Substitutions in a minibinder against toluene monooxygenase

Target, bacterial toluene monooxygenase: MMSEEVAGVYDRVGPVLQAGTVTNAIIAAIKDLNKDVMVVDRGAYVRVLVPQCCVVTRSAIEKHLGRPFRFPGELETVMSAFKGSLQLNQEDAAWRFAVRTRKSG

Starting binder: MIKKISKKEIKKLFRKYVKYAKKNPGITVEYIEDGLIVNVKQFSNGDILFTAREEEYNELVASLRITKDGKIIIELFYEEQ

All structures and binding outcomes here are computed predictions, untested by experiment.

1. Problem: In the model, do the binder substitutions L to P at position 60 and Y to D at position 78 tighten or loosen the complex? Solution: They tighten it, making this the incumbent. Position 60 keeps target K83 and trades packing against target V16 for a backbone hydrogen bond to target R47. Binder D78 only grazes target Y45. The binder also shifts, with its F77 reaching target S80 and its E79 pairing with target R42. Neither substitution can be credited alone.

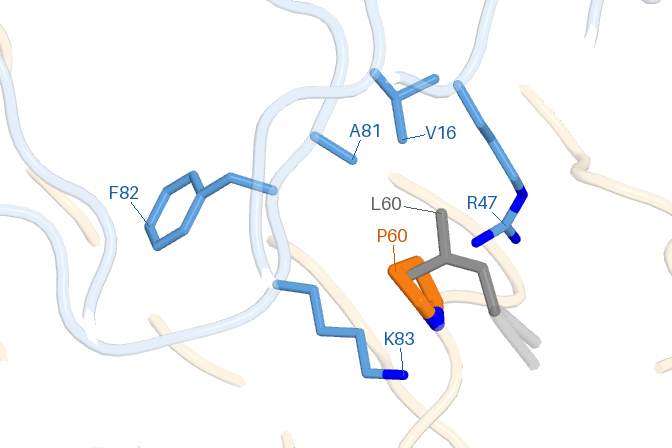
L to P at position 60 (old side chain gray, new orange), with target V16, R47 and K83 (blue). Dashes in these pictures mark polar contacts in a single prediction; the text follows the consensus of the predictions, so the two can differ.

2. Problem: Is N to Y at position 39 a predicted gain, loss, or wash? Solution: A wash, so the incumbent stays. Tyrosine rests against target F82, which asparagine only brushed, but binder N58 loses its hold on target Y10. These and other rearrangements may cancel out.

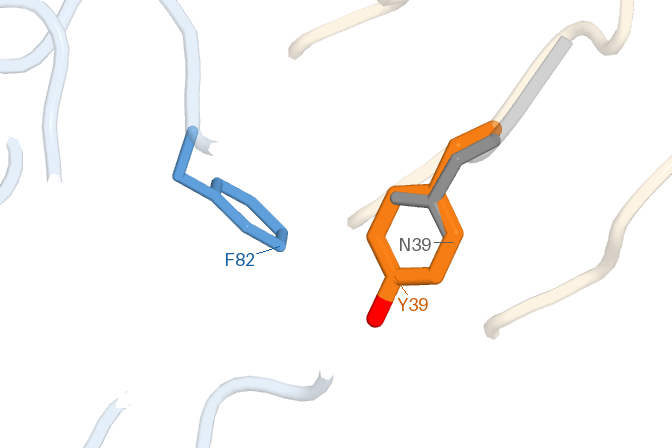
N to Y at position 39, with target F82.

3. Problem: With E to F at position 56 and F to M at position 77, is the predicted binder stronger or weaker than the incumbent? Solution: Weaker. Position 56 hardly meets target Y10 either way. Binder F77 lay against target V16, Y45, S80 and A81, whereas methionine only skims the last three, suggesting that this patch needs a broad ring.

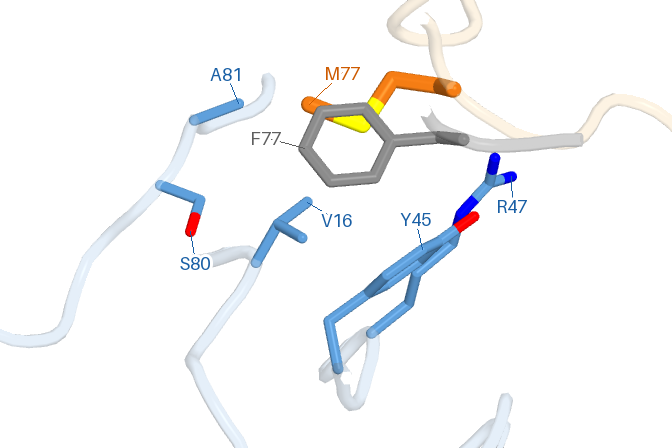
F to M at position 77, with target V16, Y45, S80 and A81.

4. Problem: Do R to L at position 53 and P to A at position 60 tighten or loosen the modelled complex? Solution: They tighten it, and both are kept. Leucine settles against target K83, where arginine had no lasting contact. Alanine gives up that lysine but retains the backbone bond to target R47. A neutral side chain plausibly suits lysine's hydrocarbon stem better than another positive charge, though neither substitution is tested alone.

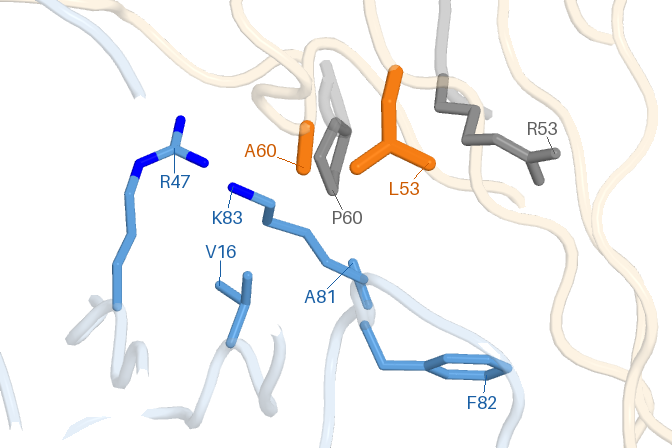
R to L at position 53 and P to A at position 60, with target R47 and K83.

5. Problem: A quick check on I to H at position 32 with S to Q at position 63: gain, loss, or wash? Solution: A large predicted loss. Binder I32 was peripheral, while binder S63 hydrogen-bonded to the backbone of target S80. Glutamine may be too long there, but the variant has no reliable pose to confirm this.

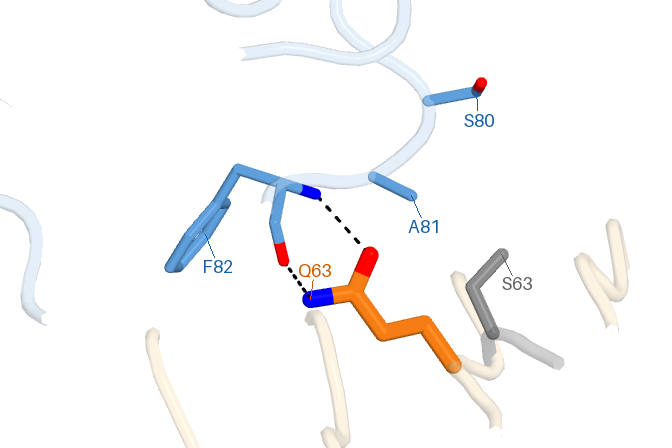
S to Q at position 63, with target S80, A81 and F82.

6. Problem: On the present incumbent, does N to Y at position 39 tighten or loosen the modelled complex? Solution: It loosens it. Tyrosine keeps target F82 and adds target K83, G84 and a hydrogen bond to target R100, while binder D78 loses its backbone bond to target Y45. Local gains may come at a cost elsewhere.

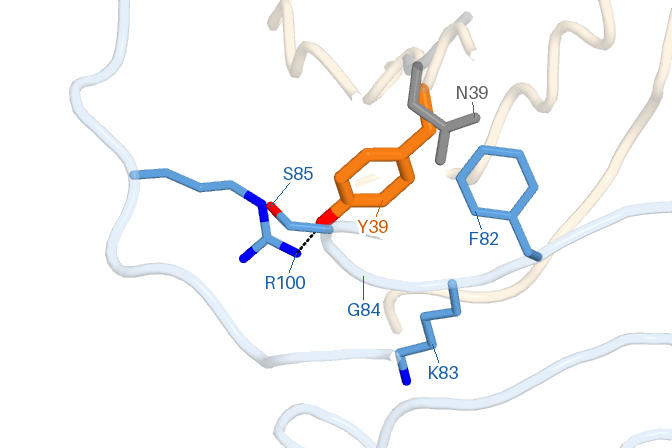
N to Y at position 39, with target F82, K83, G84 and R100.

7. Problem: Do Y to Q at position 20 and Q to M at position 81 make a stronger or weaker predicted binder? Solution: Neither, and the incumbent stands. Position 20, in the binder's helix, makes no stable target contact in either form. Methionine newly reaches target V40, but this contact at the chain's end seems to add little.

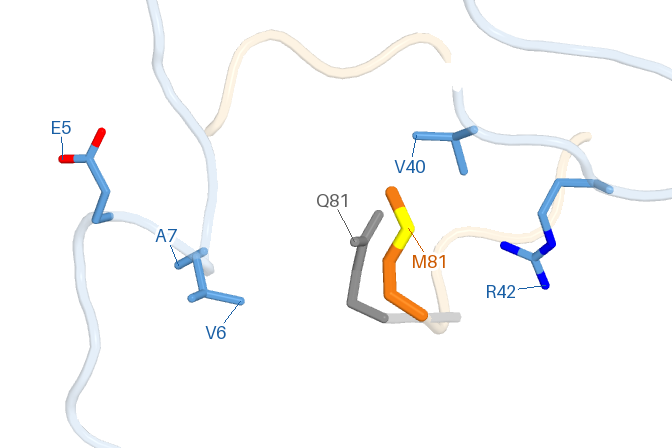
Q to M at position 81, with target V40 and R42.

8. Problem: Is L to Q at position 49 a gain, loss, or wash? Solution: A predicted loss. Leucine sat against target S80 and F82, while glutamine only grazes that stretch. A polar amide is probably a poor replacement for hydrocarbon beside an aromatic ring.

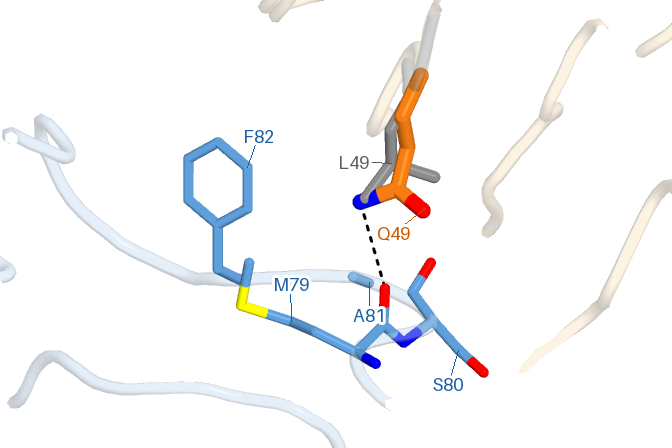
L to Q at position 49, with target M79 through F82.

9. Problem: Which describes N to F at position 39 with L to N at position 53: stronger or weaker than the incumbent? Solution: Weaker, by prediction. Phenylalanine spreads over target F82, K83 and G84, as tyrosine did in step 6, and the new asparagine still meets target K83. Either bulk at 39 or polarity at 53 could be responsible.

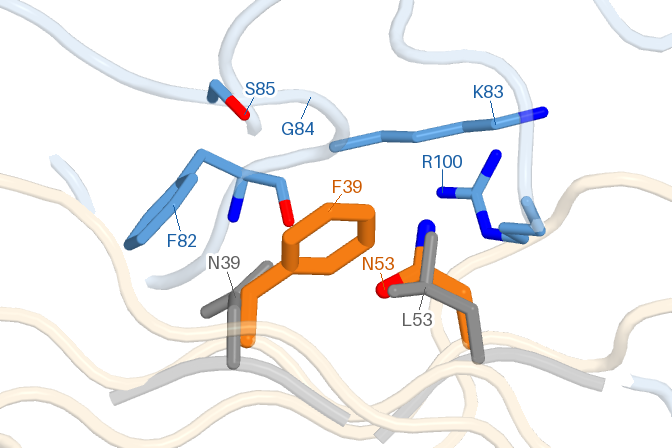
N to F at position 39 and L to N at position 53, with target F82, K83 and G84.

10. Problem: Does I to Q at position 37 tighten or loosen the modelled complex? Solution: It loosens it. Isoleucine leaned on target R100, whereas glutamine merely brushes target Y10. Binder E30 also loses its salt bridge to that arginine, which the nonpolar side chain may have helped position.

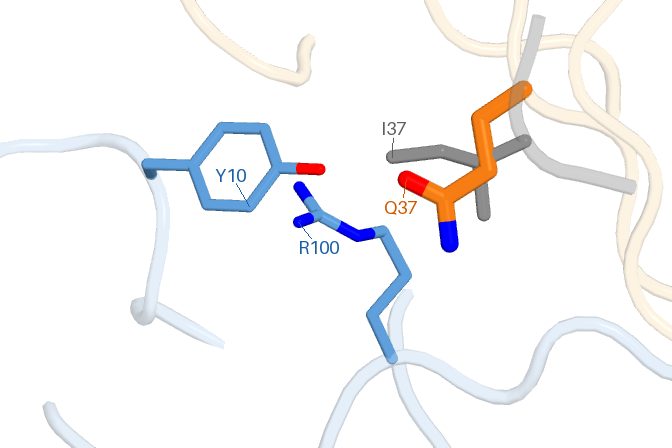
I to Q at position 37, with target Y10 and R100.

11. Problem: Consider I to W at position 32 with T to M at position 51: gain, loss, or wash? Solution: A predicted wash, and neither is kept. Tryptophan lies against target R100, and methionine extends from target A81 to F82. However, binder L53 leaves target K83 and binder N58 leaves target Y10, so the larger residues appear only to redistribute contact.

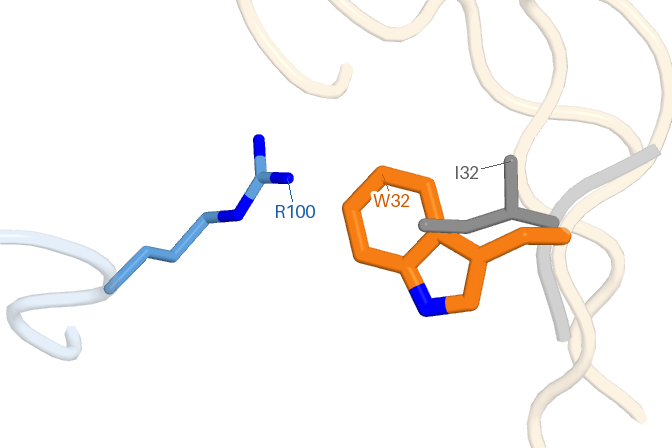
I to W at position 32, with target R100 and the old binder laid onto the new pose.

12. Problem: With L to Y at position 49 and Y to S at position 57, is predicted binding stronger or weaker? Solution: Far weaker, with no dependable pose. Binder L49 packed against target S80 and F82, while binder Y57 only skimmed target V9, Y10 and K83. Crowding at 49 is plausible, but this step cannot separate the two.

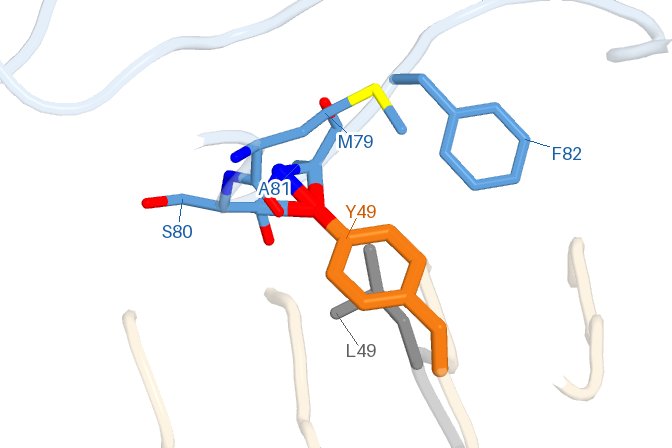
L to Y at position 49, with target M79 through F82.

13. Problem: Do I to E at position 32 and L to V at position 49 tighten or loosen the modelled complex? Solution: They loosen it. Position 32 remains on the fringe near target R100. Valine loses target F82 and scarcely reaches target S80, suggesting that position 49 needs length as well as hydrophobicity, although the glutamate may contribute.

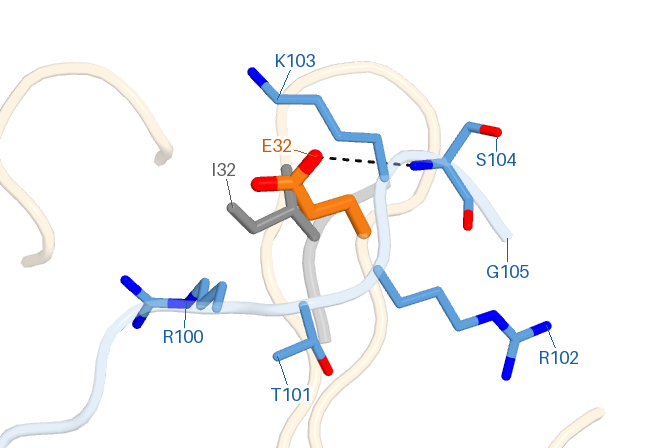
I to E at position 32, with target R100 through G105.

14. Problem: Is Y to S at position 57 alone a gain, loss, or wash? Solution: A predicted wash, leaving the incumbent in place. Both residues make only glancing contact around target Y10. This points to the tyrosine at 49 as the likely cause of the loss in step 12.

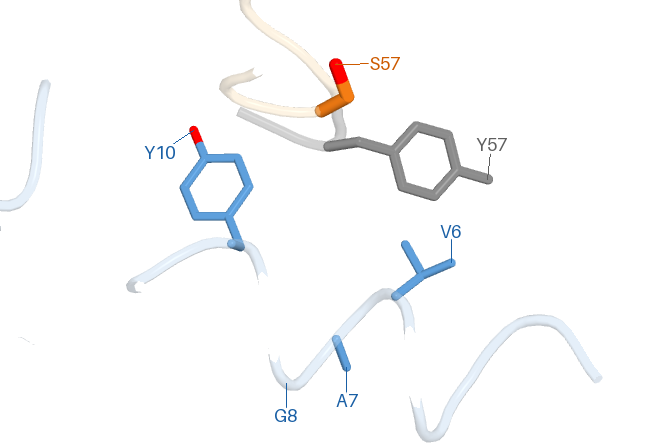
Y to S at position 57, with target V6 and Y10.

15. Problem: Do K to M at position 41 and I to L at position 66 give a stronger or weaker predicted binder? Solution: Stronger, and both carry forward. Lysine touched only target F82, whereas methionine also reaches target L86 and L88. Its flexible, uncharged chain suits this hydrophobic patch and is the likelier cause, since position 66 makes no stable target contact, but it is not tested alone.

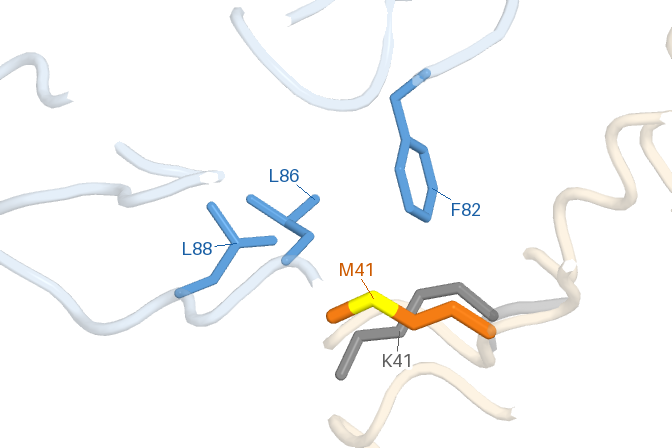
K to M at position 41, with target F82, L86 and L88.

16. Problem: Does E to D at position 55 tighten or loosen the modelled complex? Solution: It tightens it, giving a new incumbent. The shorter acid drops a salt bridge to target R102 and only grazes target Y10. Binder S63 gains packing against target A81, while binder E79 loses its salt bridge to target R47. These contacts do not readily explain the gain.

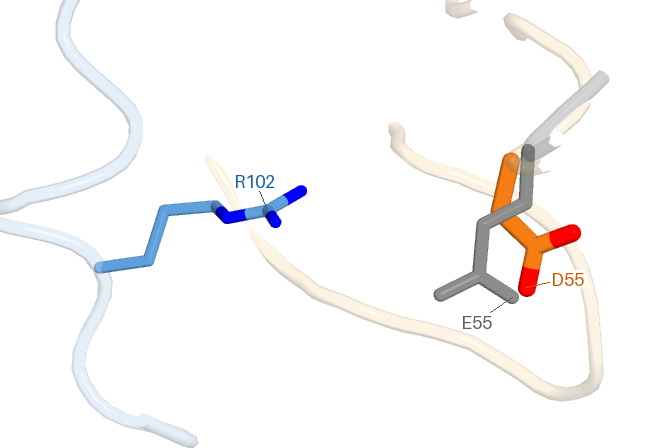
E to D at position 55, with target R102.

17. Problem: On this incumbent, is N to Y at position 39 a gain, loss, or wash? Solution: A large predicted loss. Asparagine now hydrogen-bonds to the backbone of target F82. Tyrosine covers more surface and bonds to the backbone of target G84 instead, but binder I37 loses target Y10, binder E59 its salt bridge to target K83, and binder S63 its packing against target A81. Across steps 2, 6 and 17, replacement seems to cost more as asparagine becomes better seated.

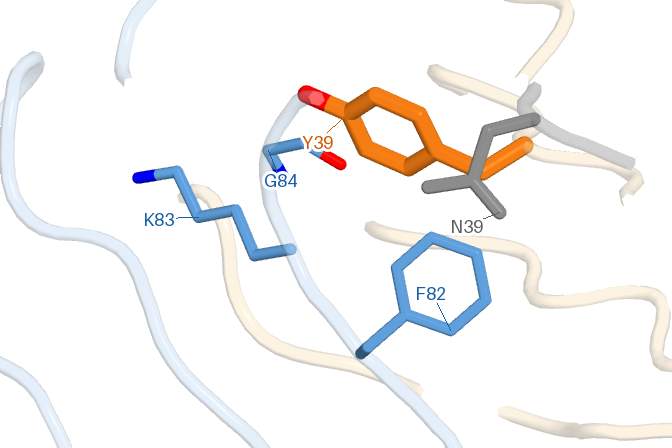
N to Y at position 39, with target F82, K83 and G84.

The best design is the incumbent from step 16, with a confidently modelled interface and far better predicted binding than the start. It carries M41, L53, D55, A60, L66 and D78.

Final binder: MIKKISKKEIKKLFRKYVKYAKKNPGITVEYIEDGLIVNVMQFSNGDILFTALEDEYNEAVASLRLTKDGKIIIELFDEEQ

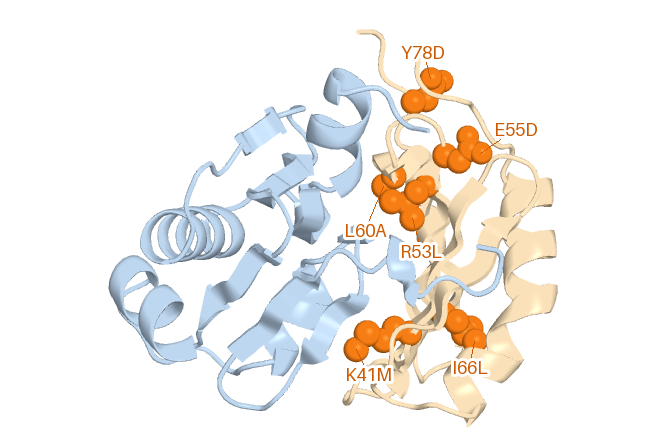
The final complex, with the target pale blue, the binder pale orange and side chains that differ from the start as orange spheres.

The predictions favor a binder that covers target M79 through L88 with well-sized nonpolar side chains: methionine at 41 against target F82, L86 and L88, leucine at 49 against target S80 through F82, and leucine at 53 along target K83. They also favor phenylalanine at 77 over target V16 and Y45, and isoleucine at 37, which ends up beside target Y10. Several of these preferences rest on paired substitutions.

Compact polar residues, binder N39, T51 and S63, supply hydrogen bonds to the target backbone. The backbone of binder A60 bonds to target R47, and binder E59 pairs with target R47 and K83.

The predictions argue against aromatics at 39, glutamine at 37 or 49, and probably a shorter or bulkier residue at 49, a longer one at 63, or loss of the ring at 77. Extra contact at one position is no assurance of better predicted binding, especially when it displaces contacts elsewhere.